Nanobody binder to an anti-sigma factor antagonist: what each change did

A lysine on one of the target's helices gives this site its most distinctive handle: a positive charge at the side of a largely greasy surface. The target is an anti-sigma factor antagonist from Pseudomonadota, and the binder is a nanobody. Everything said here about structure and binding was computed, not measured in a laboratory.

Target sequence: MNIDVDRRDEAIVATVQAPRLDAAQASAFRTALLDVVKDGPTARLVLDLQAVKMIDSSGLGVLVSVLKSMGGRGSIAIAGASAAVQGVFKLTRLDRVFPLHDSVAAALAA
Starting nanobody sequence: DVQLVESGGGLVQPGGSLRLSCAASESISDVHIMAWYRQGPGEQRELVAVIVELVPPNYADSVKGRFTISRDNAKNMVYLLMSNLRPEDTAVYYCNRLFSGPWGQGTQVTVSS

Predicted complex (target, then binder):
């Protein structure tokens, strides 16, 4: 899975370059995100979903498992998600765990 | 693929209770988001309850306070405890992963005096 990583002083910005985060993509998505956070499990991860058109329970499950692997010392914020994708986070109440921001800039300012 | 089999439906009087069960063919410990849906005659399937790791379950407004979703990963089971049932709860009930198919046969719940 193609994830563009920009490591900054206060955060890691990871941009997901896949249109779908579903069961077919779940294993690759998990592996890629774990690699992003492996050297800094206390990091603040900003996940840019602007290219993502769809996420289902499998894709959300990957986010839950990656956050758990960070051991409560790291965080994951979501940037640039479409209204459809934001709705999935809100329906599951996972927006209480993964803060939603309109942009990477907004997520970094928070 | 995980296959899900619903059971526990039946005929019940208004105000009654039922517990629906959903048996999974494989471990559901890696499936973090499970849901119950229902479909009344001539209606679209609607989401009733969602259970998600890390947060409290979410419920449709029409069932909030009366229904409780739960799961037992060791038994590969998802449950829906329905209390204070109303005629409007009459439907075929389905369990599934959120936003996923295929669907099982479901289990019929009929609330009638």
């Amino acid at each position: 899975m193609n994830i563009d990583v920009d490591r900054r002083d206060e955060a890691i910005v990871a941009t997901v370059q896949a249109p779908r985060l579903d069961a077919a993509q779940a294993s690759a998505f998990r592996t890629a995100l774990l690699d992003v956070v492996k050297d800094g499990p206390t990091a603040r991860l900003v996940l840019d979903l602007q290219a993502v058109k769809m996420i289902d329970s499998s894709g959300l499950g990957v986010l839950v498992s990656v956050l758990k692997s960070m051991g409560g010392r790291g965080s994951i914020a979501i940037a640039g998600a479409s209204a459809a994708v934001q709705g999935v986070f809100k329906l599951t109440r996972l927006d209480r765990v993964f803060p939603l921001h309109d942009s990477v800039a907004a997520a970094l300012a928070a | 693929d995980v296959q899900l089999v619903e059971s526990g439906g039946g005929l019940v009087q208004p105000g009654g209770s039922l517990r629906l069960s959903c048996a999974a063919s494989e471990s559901i410990s890696d499936v973090h988001i499970m849901a119950w849906y229902r479909q009344g005659p001539g209606e679209q399937r609607e989401l009733v309850a969602v259970i998600v790791e890390l947060v409290p379950p979410n419920y449709a407004d029409s069932v909030k306070g009366r229904f409780t979703i739960s799961r037992d990963n060791a038994k590969n089971m998802v449950y829906l405890l329905m209390s204070n049932l109303r005629p409007e709860d009459t439907a075929v009930y389905y369990c599934n992963r959120l936003f996923s198919g295929p669907w099982g046969q479901g289990t019929q719940v009929t609330v009638s005096s």

Residues are numbered sequentially along each chain, not by an antibody scheme. The lysine is K68. Near it lie the target's V64 and V97, then a stretch running from V88 through L91, T92, R93 and L94, with S57, L60 and G61 on another part of the surface. In the starting model, the binder's CDR2 reached K68 through E53 and R93 through V55, P57 and N58. I33 in CDR1 sat against S57, L60 and T92, while L98 and F99 in CDR3 covered S57, V88 and L91. Each candidate below was built on the best design so far and compared with it.

1. The first candidate combined V to A at position 52 in CDR2 with F to L at position 99 in CDR3. V52 had touched the target's T92 and L94, and F99 had rested on V88 and L91. The candidate ranked better in the prediction and became the best design so far. A52 kept only L94, while L99 met D56 and V88. Smaller side chains may have settled more easily here, but the pair does not show which change helped.

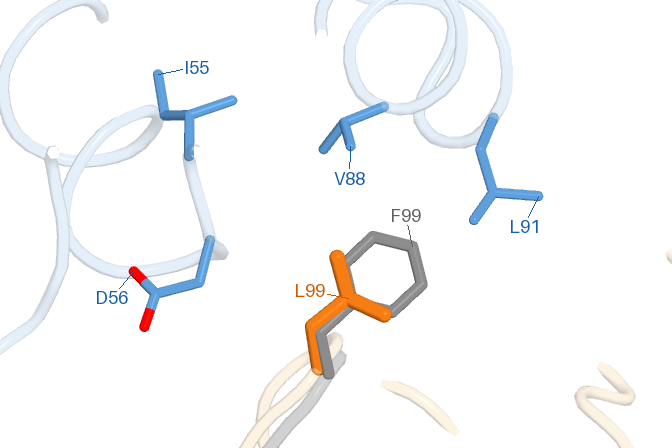
F99L in close-up, with the old side chain gray, the new one orange and the target's I55, D56, V88 and L91 blue. Dashes in these pictures mark polar contacts in a single prediction; only those that persist from model to model count as bonds in the text.

2. Next came I to T at position 33 in CDR1 and V to I at position 55 in CDR2. I33 had nestled against the target's S57, L60 and T92, and V55 against R93 and L94. Predicted affinity fell sharply, and the best design so far was kept. The model could not place the new side chains reliably, so there are no new contacts to read. Threonine's polar group may have suited the greasy spot near L60 poorly, though the two changes cannot be separated.

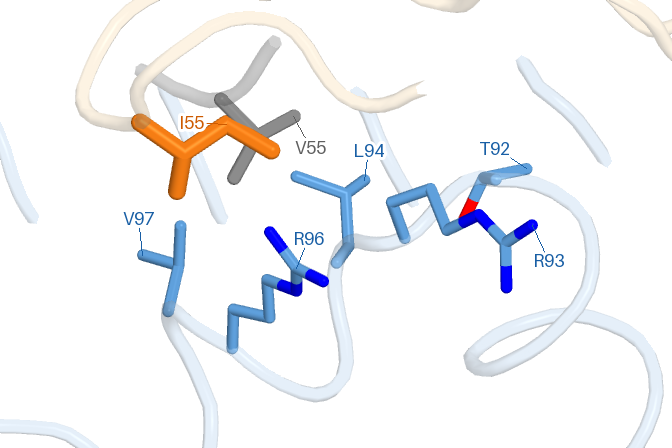
V55I in close-up, near the target's T92, R93, L94, R96 and V97.

3. This candidate carried one change, E to D at position 53 in CDR2. E53 had formed a salt bridge with the target's K68. The candidate came out ahead in the prediction and was carried forward. D53 kept the salt bridge and also lay against K68 and V64, while its neighbor L54 gained contact with K68. Aspartate has the same charge on a shorter side chain, which probably let it sit closer to the helix.

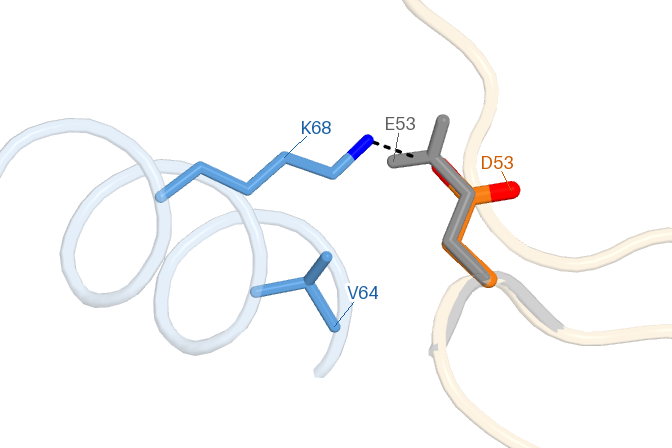
E53D in close-up, beside the target's V64 and K68.

4. Two neighbors in CDR3 changed together: L to F at position 99 and S to N at position 100. L99 had rested on the target's D56 and V88, while S100 had made no lasting contact. The prediction barely moved, and the best design so far stayed in place. F99 turned to V88 and L91, and N100 hydrogen-bonded to D56 and S57. Why those added bonds brought no predicted gain is not clear from the contacts.

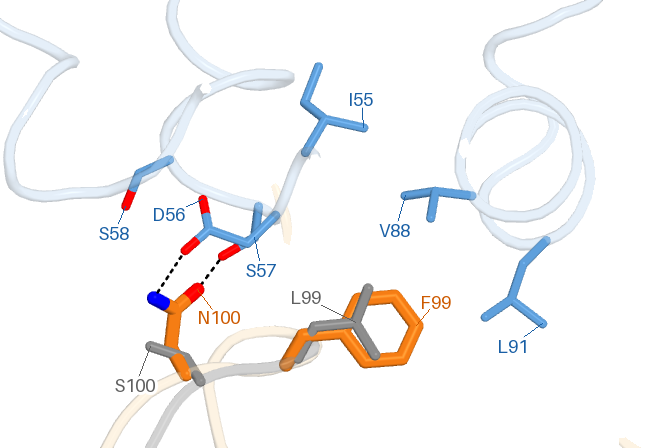
L99F and S100N in close-up, near the target's I55, D56, S57, S58, V88 and L91.

5. D to S at position 53 was paired with V to R at position 55, both in CDR2. D53 held the salt bridge to the target's K68 and touched V64, and V55 lay against R93, L94 and V97. The pair was predicted to impair binding severely and was dropped. Neither new side chain could be placed with any certainty. Serine has no charge to offer K68, and arginine brings a positive charge toward R93; either could have hurt, and the pair does not say which did.

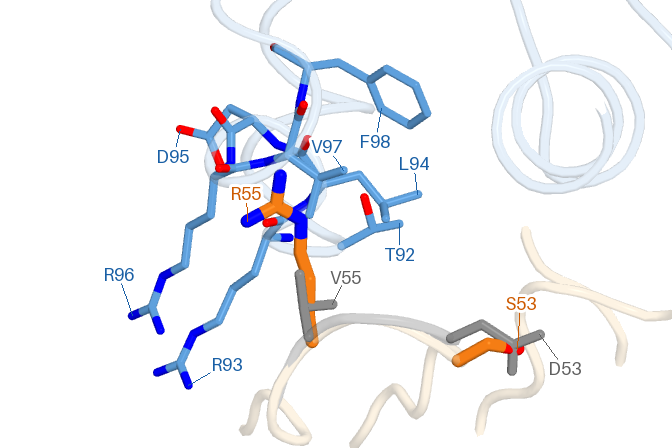
V55R and D53S laid onto the earlier design's pose, near the target's T92, R93, L94, D95, R96, V97 and F98.

6. Here the single change was L to F at position 98 in CDR3. L98 had leaned on the target's L91, and its backbone had hydrogen-bonded to S57. Predicted affinity rose, making this the best design so far. The backbone bond to S57 remained, and the ring of F98 now covered L60, V88, L91 and T92, although the framework residue L47 let go of L91. A larger, aromatic side chain probably filled more of this greasy surface.

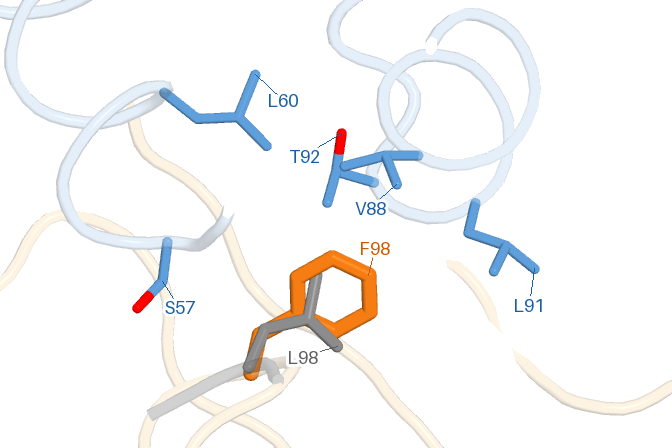
L98F in close-up, against the target's S57, L60, V88, L91 and T92.

7. At position 58, toward the end of CDR2, N became T. The side chain of N58 had hydrogen-bonded to the backbone of the target's L91 and to R93, and it also lay against R93. The candidate ranked far worse in the prediction, so N58 was retained. T58 came only loosely near L91, T92 and R93, and nearby contacts from A52, D53 and P57 went too. Threonine lacks the amide group of asparagine, which likely cost both hydrogen bonds.

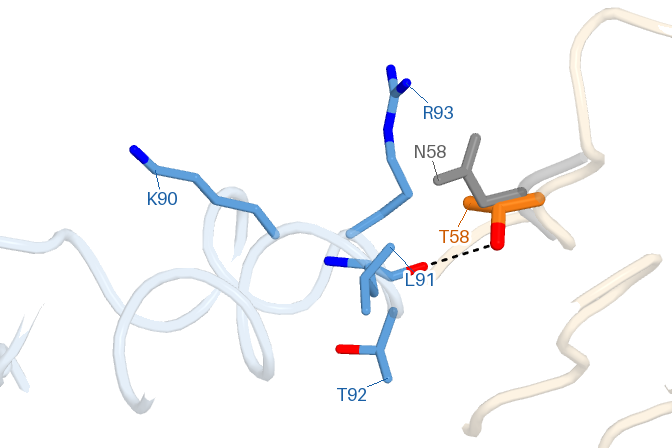
N58T in close-up, near the target's K90, L91, T92 and R93.

8. The next pair, also in CDR2, was D to F at position 53 and P to K at position 56. D53 had its salt bridge with the target's K68, while P56 only skirted R93 and R96. Predicted affinity fell a long way, and the best design so far stood. F53 lay over V64 and K68 but had no charge to pair with the lysine, a likely part of the loss. K56 stayed at the fringe near R93, and H32 lost its contacts with G61 and V64. The share of each change is unknown.

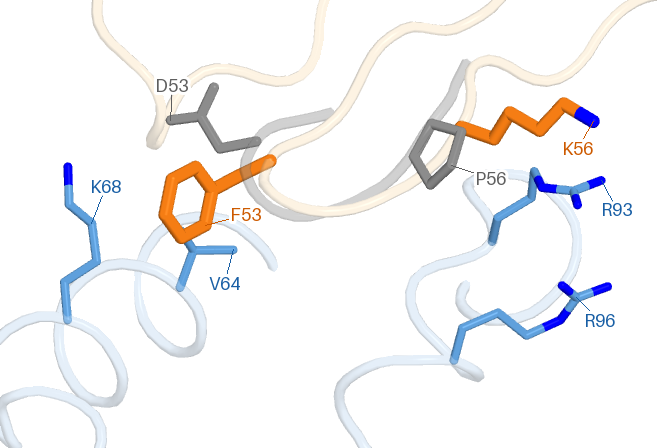
D53F and P56K in close-up, near the target's V64, K68, R93 and R96.

9. L to V at position 54 in CDR2 was tried alone. L54 had been in contact with the target's V64 and K68. The candidate came out behind in the prediction and was not carried forward. V54 still touched both residues, but D53 no longer lay against K68. Valine is smaller and may have filled the space less well, though the contacts show only a modest difference.

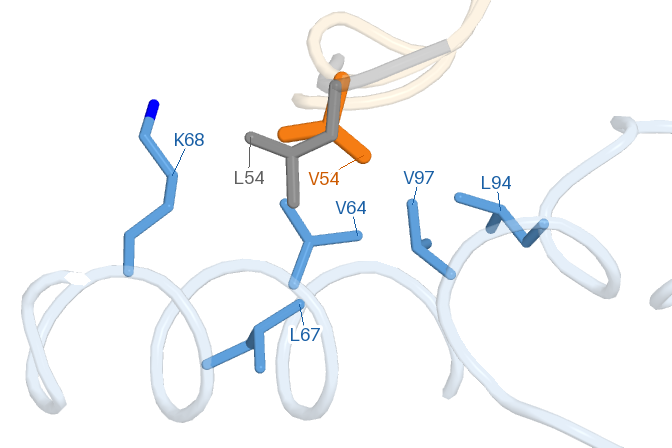
L54V in close-up, near the target's V64, L67, K68, L94 and V97.

10. H to D at position 32 in CDR1 was joined by F to L at position 98 in CDR3. H32 had sat on the target's G61 and V64; F98 covered L60, V88, L91 and T92, with its backbone bonded to S57. Together they ranked worse in the prediction, leaving the best design so far unchanged. D32 found no lasting partner, and L98 kept the backbone bond but touched only L91 with its side chain. The change at 98 undid the gain of candidate 6, so it probably accounts for some of the loss; the part played by D32 is open.

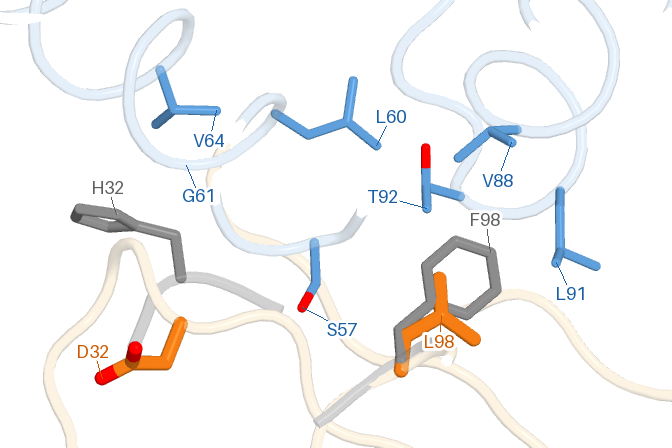
F98L and H32D in close-up, near the target's S57, L60, G61, V64, V88, L91 and T92.

11. Another CDR2 pair put P in place of L at position 54 and D in place of N at position 58. L54 had lain on the target's V64 and K68, and N58 had held the backbone of L91 and the side of R93 by hydrogen bonds. The pair was predicted to impair binding badly, and neither change was kept. No dependable placement emerged for either residue. Proline is rigid and aspartate lacks asparagine's amide, so both are plausible culprits.

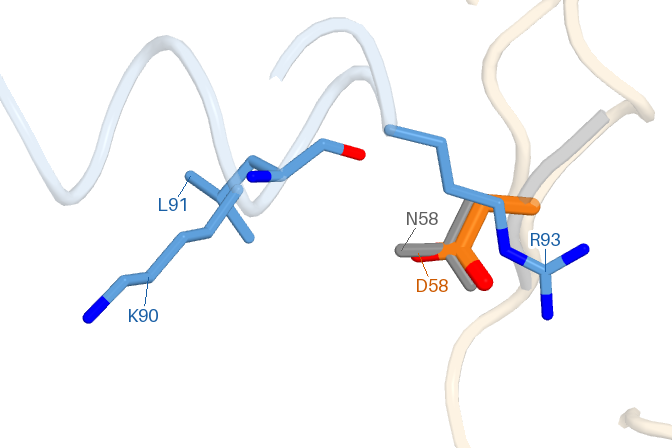
N58D laid onto the earlier design's pose, near the target's K90, L91 and R93.

12. V to W at position 55 in CDR2 was a change made alone. V55 had touched the target's R93, L94 and V97. In the prediction the candidate fell far behind, and V55 stayed. The model did not settle on a reliable position for W55. Tryptophan is much larger than valine, and there was probably no room for it here.

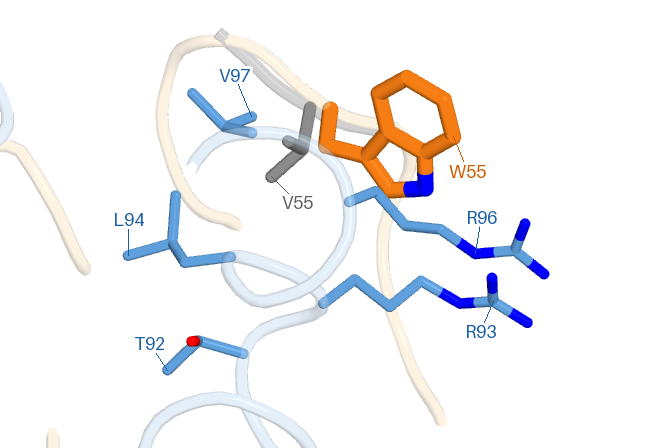
V55W in close-up, near the target's T92, R93, L94, R96 and V97.

13. P to A at position 57, also in CDR2, was the only change in this candidate. The backbone of P57 had hydrogen-bonded to the target's R93. Predicted affinity was essentially level, and the best design so far kept its proline. A57 made the same backbone bond to R93. Since the contact does not involve the side chain, it is reasonable that trimming it mattered little.

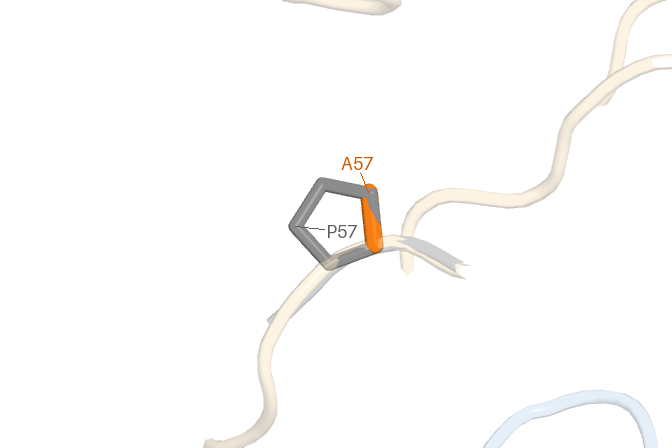
P57A in close-up, where no target residue lies close enough to be drawn.

14. In CDR1, I became Y at position 33. I33 had been resting on the target's S57 and L60. Binding was predicted to be greatly impaired, and the isoleucine was kept. Y33 had no trustworthy placement. Tyrosine is bulkier and carries a hydroxyl, and either trait may suit this spot badly; candidate 2, with the smaller but polar threonine here, had also lost.

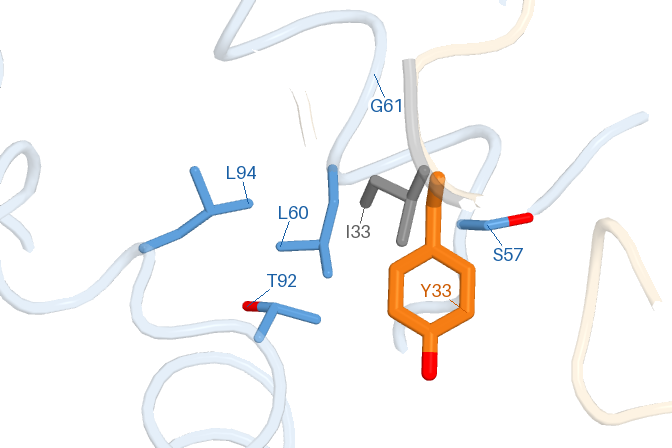
I33Y laid onto the earlier design's pose, near the target's S57, L60, G61, T92 and L94.

15. Two positively charged residues entered CDR2: R for L at position 54 and K for N at position 58. L54 had touched the target's V64 and K68, and N58 had bonded to the backbone of L91 and to R93. The candidate ranked far worse in the prediction and was set aside. R54 hovered loosely near K68 and V97, while K58 bonded to the backbone of K90 and lay against L91 and R93. Positive charge brought close to K68 and R93 would be expected to repel, but the two changes were not tested apart.

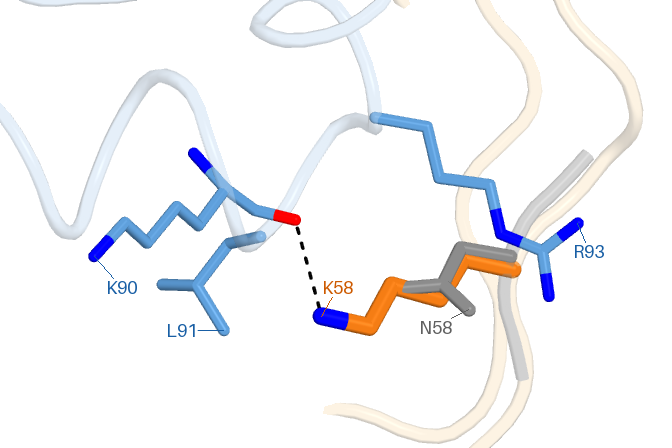
N58K in close-up, near the target's K90, L91 and R93.

16. V to Y at position 50, where CDR2 begins, came with L to P at position 54. V50 had touched the target's T92, and L54 had covered V64 and K68. Predicted affinity dropped steeply, and the best design so far was unchanged. Neither Y50 nor P54 could be located reliably. Proline's rigidity may have disturbed the loop, as it may have in candidate 11, but tyrosine's bulk at 50 is an equally open explanation.

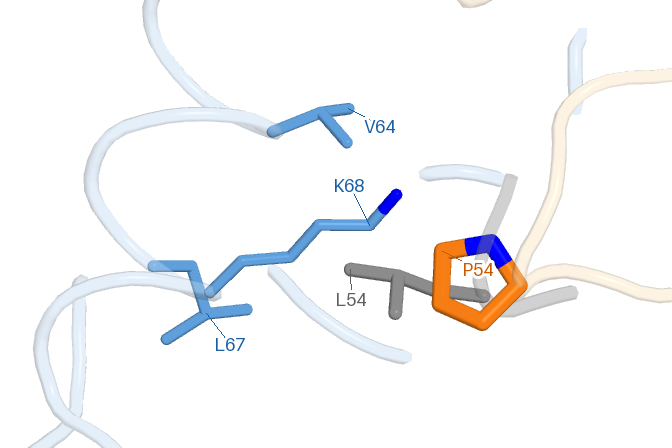
L54P laid onto the earlier design's pose, near the target's V64, L67 and K68.

17. H to D at position 32 in CDR1 appeared again, this time with L to F at position 99 in CDR3. H32 had rested on the target's G61 and V64, and L99 on D56 and V88. The pair came out behind in the prediction and was not adopted. F99 touched the same two residues as L99, but D32 made no lasting contact, D53 moved off K68 and F98 off V88. Losing the histidine's contacts may explain the fall, although no candidate tested D32 alone.

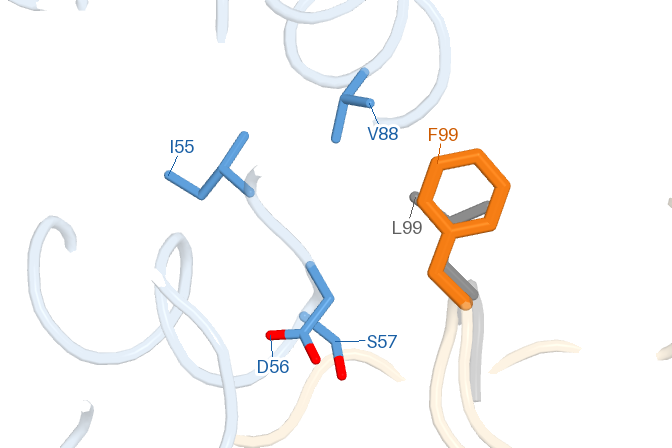
L99F in close-up, near the target's I55, D56, S57 and V88.

18. A single change at position 52 in CDR2 replaced A with V, restoring the starting residue. A52 had touched the target's L94. The candidate was predicted to bind far less well, so alanine stayed. V52 regained T92 and kept L94, yet V55 lost L94 and F98 lost V88. The larger side chain may have crowded its neighbors. This isolates the value of A52 in the later design, which candidate 1 could not do.

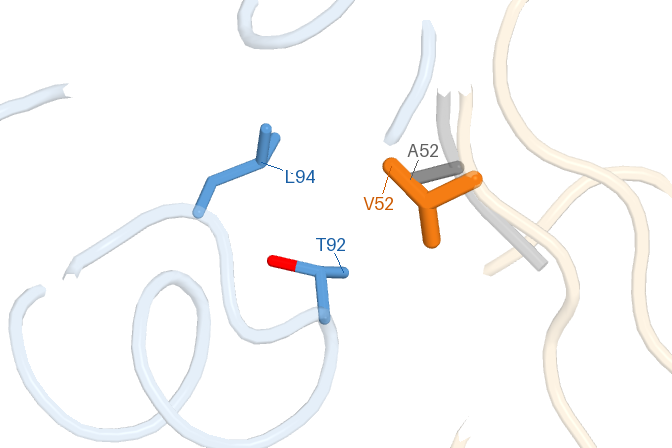
A52V in close-up, near the target's T92 and L94.

19. The last candidate put S in place of N at position 58 in CDR2. N58 had bonded to the backbone of the target's L91 and to R93, while lying against R93. It ranked worse in the prediction, and asparagine was kept. S58 still bonded to the backbone of L91 and touched R93, but the hydrogen bond to R93 was gone. Serine's shorter side chain probably could not serve both partners.

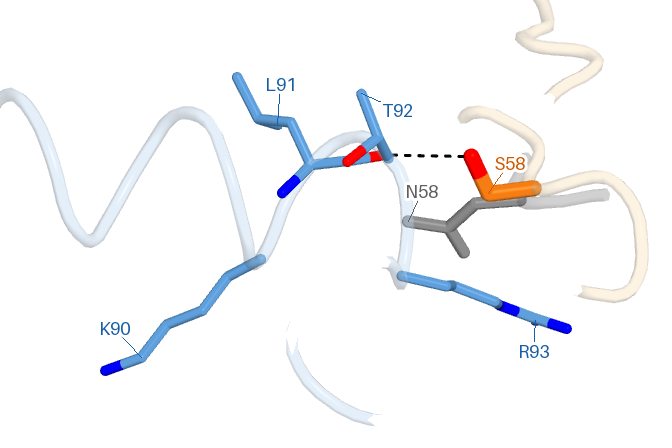
N58S in close-up, near the target's K90, L91, T92 and R93.

The best design overall was therefore the one reached with candidate 6. It differed from the start by V to A at 52, E to D at 53, L to F at 98 and F to L at 99, and its predicted affinity was far higher than that of the starting design.

Final nanobody sequence: DVQLVESGGGLVQPGGSLRLSCAASESISDVHIMAWYRQGPGEQRELVAVIADLVPPNYADSVKGRFTISRDNAKNMVYLLMSNLRPEDTAVYYCNRFLSGPWGQGTQVTVSS

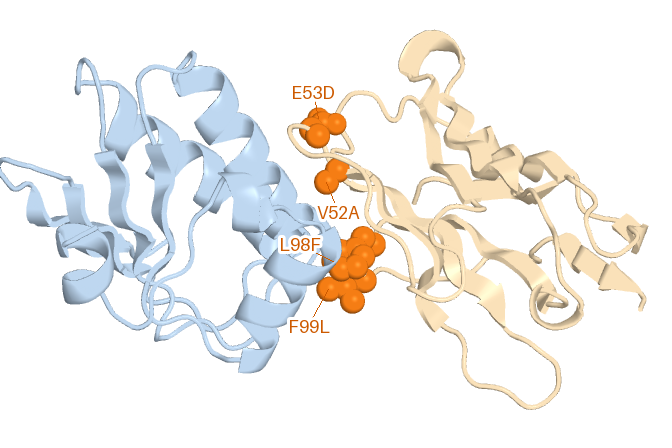
The whole final complex, with the target pale blue, the binder pale orange and the side chains that differ from the start shown as orange spheres.

What this target wants from a binder

The predictions favored a short acid at position 53, facing the target's K68. Aspartate ranked ahead of glutamate, and the uncharged serine and phenylalanine appeared only in losing pairs. They also favored asparagine at 58, whose side chain joined the backbone of L91 to R93: serine and threonine lost on their own, and aspartate and lysine lost in company.

The greasy surface called for side chains of the right size. Phenylalanine at 98 did better than leucine over L60, V88, L91 and T92. Small residues suited the crowded middle of CDR2: alanine beat valine at 52, and valine at 55 was far better than tryptophan. Isoleucine and arginine at 55 also failed, but only alongside other changes. Leucine at 54 was preferred to valine, with proline and arginine losing in pairs, and isoleucine at 33 was strongly preferred to tyrosine.

Some positions were more forgiving or remain unsettled. Alanine replaced proline at 57 with little effect, because the bond to R93 came from the backbone. Position 99 seemed to accept leucine or phenylalanine, though neither was tested alone. Histidine at 32 looks worth keeping, since aspartate lost its contacts in both pairs that included it.

For a new binder to this site, the predictions favor an acid for K68, an amide for L91 and R93, and an aromatic ring over the V88 to T92 surface. They advise against extra positive charge near K68 and R93, and against bulk where CDR2 meets R93 and L94.